The target was RimI, a bacterial enzyme that acetylates ribosomal protein S18. The site was a helical stretch comprising Q34, R35 and L37 to T42, together with the loop residues G43 and V44 that follow it and V11 from another helix.

Target sequence: MDGVRLRAMTVDDAAPLSEAFARIGWHKPVELYQRYLAETSTGVRVCVVAEVAGELAGYVTLLWTSDYPPFREAGVPEVCDLNVLPHLRRRGVGAALLGAVEDAAGRRGGTVGLGVGLHPGYGAAQRLYTARGYLPDGRGAVRDHRPVAEGATVPLDDDTCLMLTRALGAHHP

The starting design was a 71-residue minibinder with this sequence: MKIIKVNLKFRYQGKEKVMPFPFPDEPETKFLVRRMAEMIRKYEEAGEDITDDMFNRMEILINYLQGLANQ

Computed backbone of the complex, before any changes:
Amino acid sequence: MDGVRLRAMTVDDAAPLSEAFARIGWHKPVELYQRYLAETSTGVRVCVVAEVAGELAGYVTLLWTSDYPPFREAGVPEVCDLNVLPHLRRRGVGAALLGAVEDAAGRRGGTVGLGVGLHPGYGAAQRLYTARGYLPDGRGAVRDHRPVAEGATVPLDDDTCLMLTRALGAHHP
Amino acid sequence: MKIIKVNLKFRYQGKEKVMPFPFPDEPETKFLVRRMAEMIRKYEEAGEDITDDMFNRMEILINYLQGLANQ
């Protein structure tokens, strides 16, 4: 992953991150990152920022106690908010960010999980996760942390997802 | 908005300190304050001063909570 630098998110990142995503029309208010940093300060969340040539390229978080009951009950931490600025995609930024939180998860346990959306905008993410060994958790589509019943009608928006898990090795060389 | 105040006691740089944590009376903010208190208590149980890193974490949380309380 040539030229990708990873580091912990800091309070000074909140405004620059919000501005970077606002320029591409995504609403990521400063308050979001301020909350993430407060959660990080209490050990609830890990937040990683990626830079390319000194420019913010994306971020990811790891939530230690998932709001999805099967993950929470199994002690499976959840990758959340993996976001890469579009002009810096296909440079390994997403894989680098994901690797960082997988390494963090691997220091505490043997499994990490995430939810991936189902509309075409999540196609690249679906390919990334499957290539890295993520598999469906076997509970089907989920919305509001609950299974979608057979025959139900739900919006195919950002909140309807498939939950995936990946087994982690004790030591990844 | 209803505000709760909690005082956290700890040792830092050889001195005993009491730091007020004012915050909105909401489940999410109460959870974060409880987590911080748990982290501080581990140092107390070990008979240790909190680290500079731990003090910085407290400042981050307090600043966030004060921002919410002032809205």

All structures were computed, as was every verdict on whether binding rose, fell or held steady; nothing was measured. The binder met the site with two helices. From the first, F31 lay against target V44, L32 against target E39 and T42, and R35, M36 and M39 against target T42. From the second, R57 touched target S41, I60 touched target V11, L37 and S41, L61 touched target T42, and Y64 rested on target Q34, R35 and A38. All replacements below were made in the binder.

Round 1 introduced E59L in the second helix, where the glutamate had no steady contact with the target. The replacement was predicted to boost binding and was carried forward. The leucine made no steady contact either, so the interface offered no direct explanation. Leucine suits a helix well and may have steadied the segment bearing binder R57, I60 and L61.

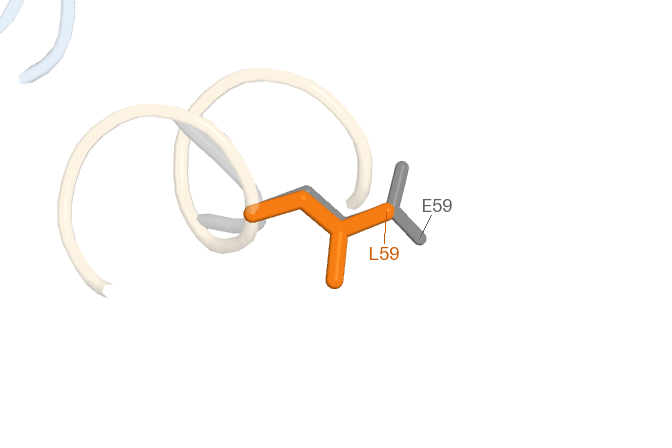
E59L is shown with the old side chain in gray and the new one in orange, and no target residue (blue in the close-ups) is near enough to be drawn. Here and below, any dashes link polar atoms that lie close in one sampled model; the text counts only contacts that most of the models share.

Round 2 tested M39N + R57Q, one replacement in each helix. The methionine had packed against target T42 and the arginine against target S41. The variant ranked lower than the best design so far and was dropped. N39 formed a hydrogen bond to the backbone of target T42, while Q57 still touched target S41 and bonded to it through its own backbone. However, binder R35 lost a hydrogen bond to the T42 backbone that it made in the best design so far. The new polar contacts perhaps failed to make up for a lost nonpolar side chain and positive charge, although the two replacements could not be separated.

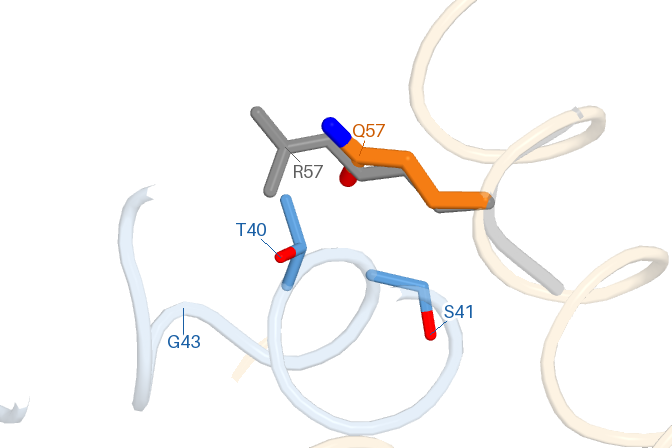
R57Q is shown beside target T40, S41 and G43.

In round 3, V18T + P22A altered two residues of the second strand, neither in steady contact with the target. Predicted affinity was about the same, and the pair was not kept. The threonine and alanine also stayed clear of the target, which suggested that these positions had little bearing on the interface.

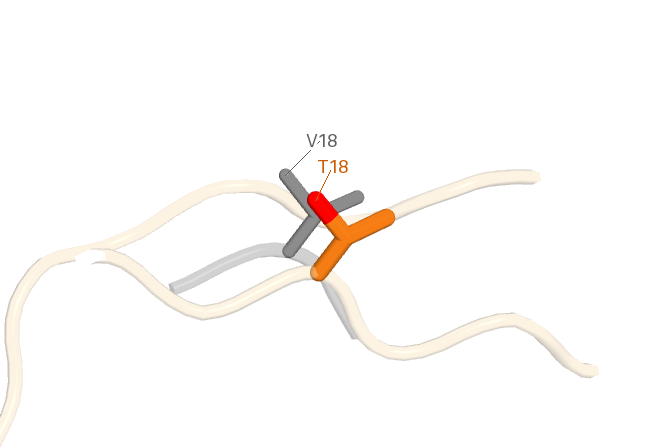
V18T is shown, with no target residue close enough to draw.

Round 4 made R35Y in the first helix. This arginine donated a hydrogen bond to the backbone of target T42 and lay against target V44. The modelled interaction became far weaker, and the binder could no longer be placed with confidence. Arginine has a flexible stem that can rest on a valine while its charged tip reaches a carbonyl at the end of a helix. A rigid aromatic ring probably could not do both.

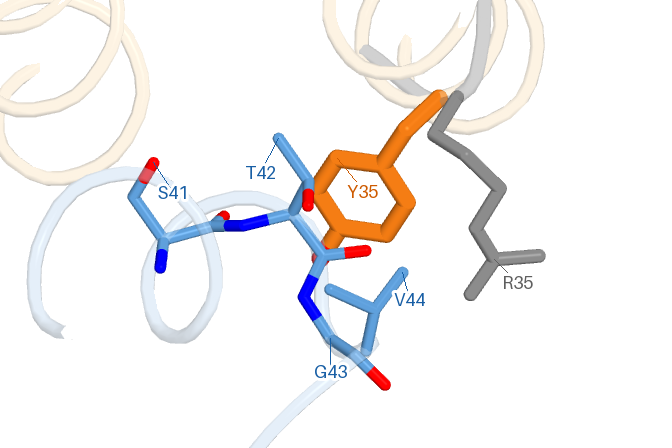
R35Y is superimposed on the earlier design's pose, near target S41, T42, G43 and V44.

Round 5 combined I60W + Q71R. The isoleucine sat against target V11, L37 and S41, whereas the terminal glutamine had no steady partner. Predicted affinity was far lower, with no reliable binding arrangement. Tryptophan may have been too large for the mostly nonpolar patch that isoleucine occupied. That made I60W the likelier cause, though it was not tested alone.

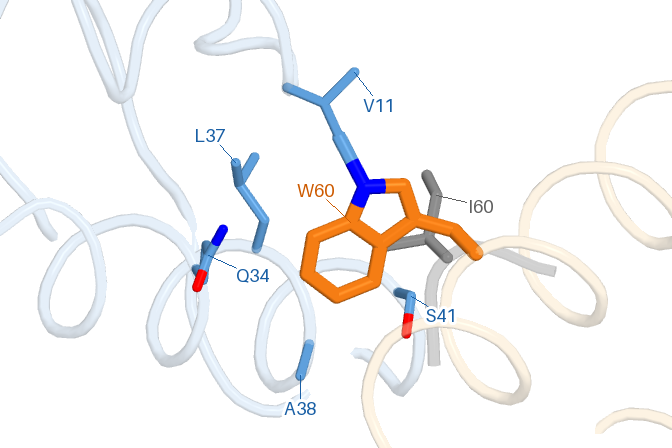
I60W is shown among target V11, Q34, L37, A38 and S41.

Round 6 placed E26L in a binder loop, at a position without steady target contact. The variant ranked about level with the best design so far and was not adopted. The leucine gained no contact. The hydrogen bond from binder R35 to the target T42 backbone disappeared at no evident cost, so that bond alone seemed unlikely to explain the value of the arginine.

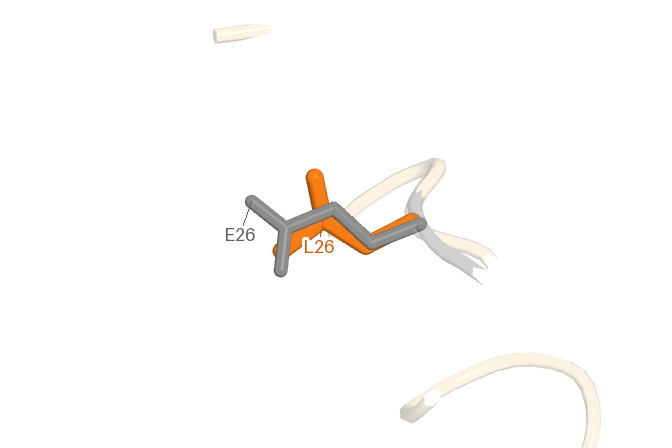
E26L is shown without target residues, none being within drawing range.

Round 7 reversed a charge in the second helix with R57E, where the arginine had rested on target S41. This was predicted to diminish binding sharply, and the position of the binder became uncertain. S41 lies near the C-terminal end of its helix, where exposed carbonyl oxygens generally favor positive charge. A carboxylate may have been repelled there, which would fit the milder loss seen with neutral glutamine in round 2.

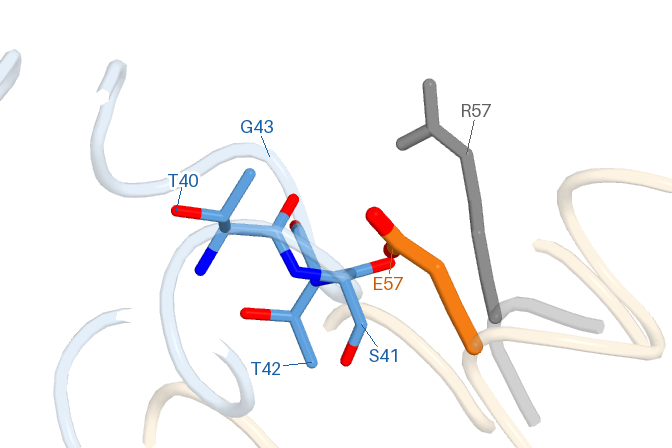
R57E is overlaid on the earlier design's pose, with target T40, S41, T42 and G43.

Round 8 paired L8F in the first strand with E38G in the first helix. Neither original residue touched the target consistently. The modelled interaction got stronger, and the design carrying E59L and this pair became the best design so far. Neither new residue made a steady contact. In the resulting model, binder R57 formed hydrogen bonds with target S41, binder M36 also reached S41, and binder R35 packed on target T42 as well as V44. A small adjustment within the binder may have seated its helices better, but the gain could not be assigned to either replacement.

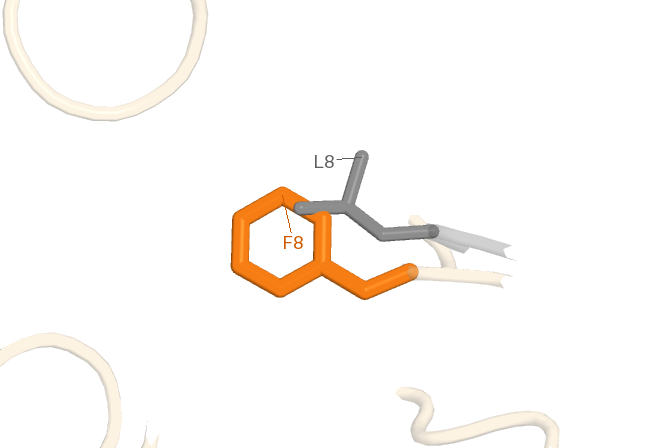
L8F is shown, with the target too distant for any of its residues to appear.

Round 9 tried R35I + L61P. The arginine bonded to the backbone of target T42 and packed on T42 and V44, and the leucine also lay against T42. The variant ranked far lower and yielded no dependable model of the complex. Isoleucine lacks the reach and charge of arginine, and proline tends to break a helix, so either could have been responsible.

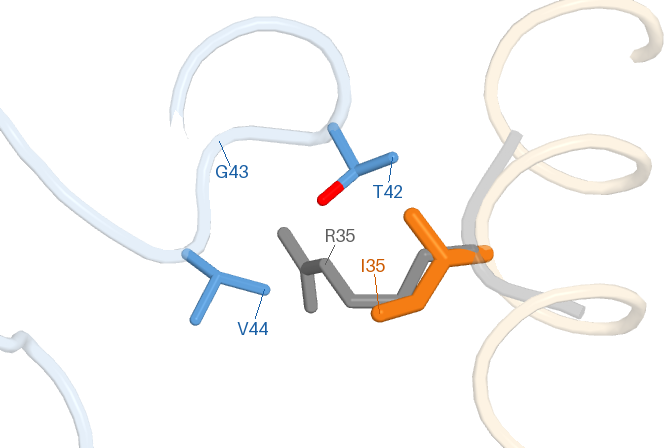
R35I is placed on the earlier design's pose, next to target T42, G43 and V44.

Round 10 made I50V + M54L, in a loop and the second helix respectively, at positions with no steady target contact. Predicted binding was essentially unchanged, and neither replacement was retained. The new residues remained off the interface, and such conservative nonpolar exchanges probably preserved the local packing.

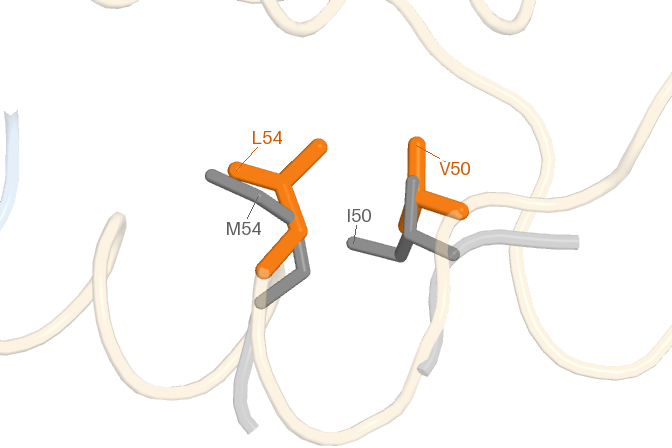
I50V and M54L are shown, with no target residue near enough to include.

In round 11, F31W + Y64A changed two aromatic residues. The phenylalanine had contacted target V44, and the tyrosine had covered target Q34, R35 and A38. Predicted affinity fell steeply, and no trustworthy placement was found. Alanine could not plausibly cover the surface that the tyrosine ring had, and tryptophan may have crowded V44. Their separate effects remained unknown.

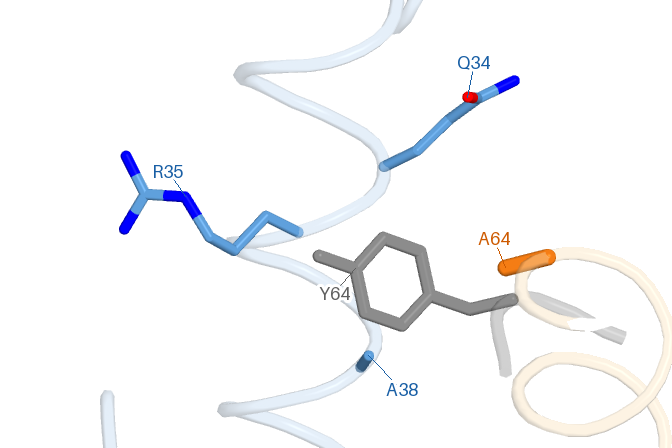
Y64A is superimposed on the earlier design's pose, facing target Q34, R35 and A38.

Round 12 tested R35Y + R57K. Binder R35 engaged target T42 and V44, while binder R57 packed on target S41 and formed hydrogen bonds with it, including one to its backbone. The pair was predicted to diminish binding greatly, leaving the complex poorly defined. R35Y had done as much by itself in round 4, so the result did not show whether lysine could serve at position 57.

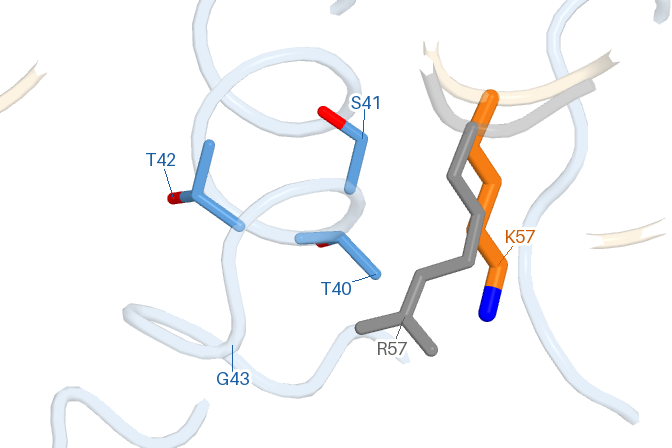
R57K is laid over the earlier design's pose, near target T40, S41, T42 and G43.

Round 13 combined L32P + R57Q. The leucine lay against target E39 and T42, and the arginine held target S41 as before. The modelled interaction was much weaker, with no convincing docking arrangement. Because the complex had survived R57Q in round 2, albeit in an earlier design, distortion of the first helix by proline was the likelier main cause. The glutamine may have added to the loss.

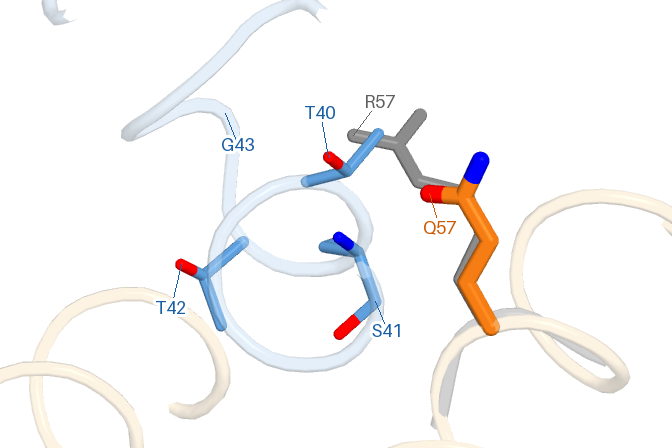
R57Q is shown on the earlier design's pose, alongside target T40, S41, T42 and G43.

Round 14 examined I50V alone, at the loop position that lacked steady target contact. The ranking hardly moved, and the best design so far stood. The valine stayed away from the target. Binder L61 picked up a contact with target A38, but this brought no apparent predicted benefit.

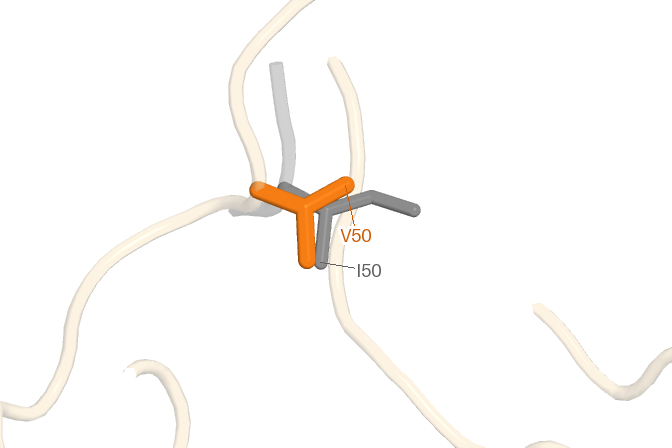
I50V is shown, with no target residue sufficiently close to be drawn.

Round 15 introduced M36H + L61R. The methionine packed on target S41 and T42, and the leucine on T42. Predicted affinity was much lower, and the binder had no well-supported position. Both replacements put polar groups where nonpolar side chains had enclosed the threonine, and burying them was probably costly. Neither could be blamed individually.

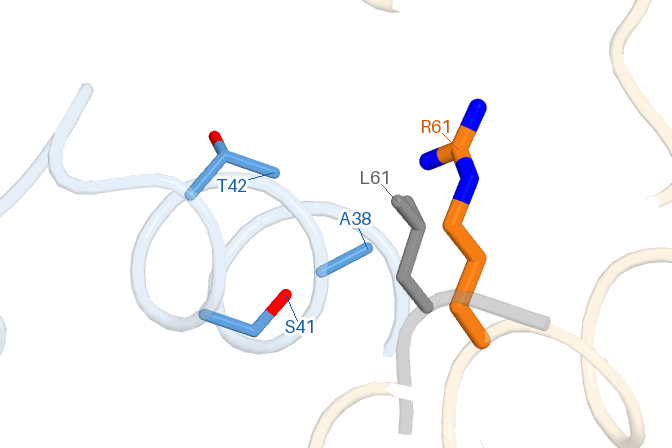
L61R is overlaid on the earlier design's pose, beside target A38, S41 and T42.

Round 16 made the single replacement L61T, again at the leucine that lay against target T42. The variant ranked far lower and was discarded. T61 only grazed target A38, S41 and T42. In addition, binder L32 lost its contact with T42, and binder R57 lost its hydrogen bond to the S41 backbone. The shorter, more polar side chain apparently loosened the surrounding interface. A need for a sizeable nonpolar, helix-compatible residue would also fit the losses in the variants carrying proline and arginine here.

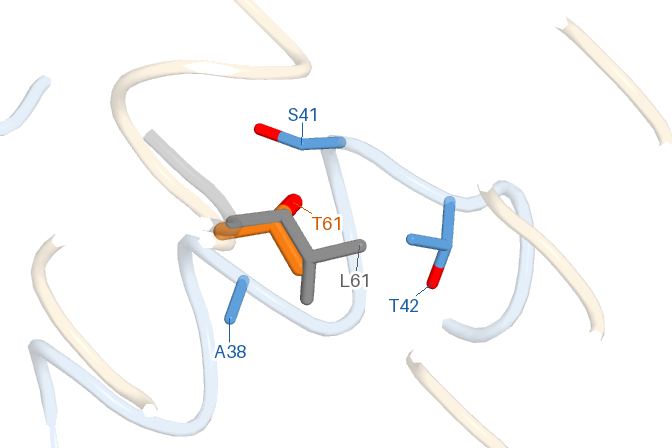
L61T is shown with target A38, S41 and T42.

The best design overall was that of round 8, carrying L8F + E38G + E59L. It ranked higher than the starting design and had a confidently predicted interface, although none of its replacements contacted the target steadily.

Final sequence: MKIIKVNFKFRYQGKEKVMPFPFPDEPETKFLVRRMAGMIRKYEEAGEDITDDMFNRMLILINYLQGLANQ

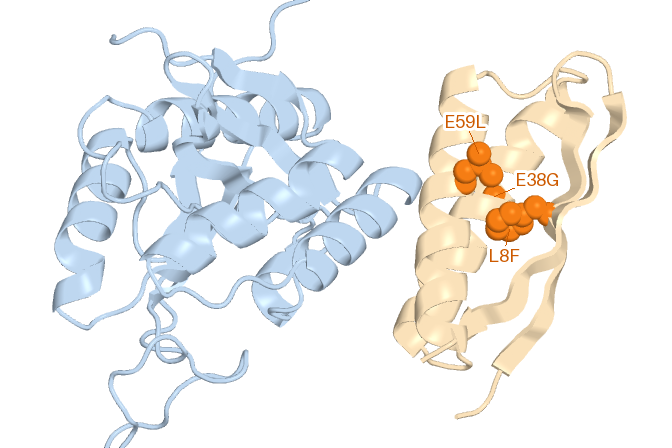
The final complex is shown with the target in pale blue, the binder in pale orange and the side chains that differ from the start as orange spheres.

Taken together, the predictions favored a binder that enclosed target T42 with nonpolar side chains, supplied here by L32, M36, M39 and L61, with the most direct evidence for leucine at 61. They favored arginine at binder position 35, across target T42 and V44, and at position 57, against target S41. On more tentative evidence from paired replacements, they favored a medium-sized aliphatic residue at 60 for target V11 and L37, phenylalanine at 31 for target V44, and an aromatic ring at 64 over target Q34, R35 and A38. They disfavored tyrosine at 35, negative charge at 57 and a short polar residue at 61, and probably also proline in either contacting helix, extra bulk at 60 and polar groups in place of the packing around T42. The predicted gains came from keeping the contacting residues and varying the positions that lay off the interface.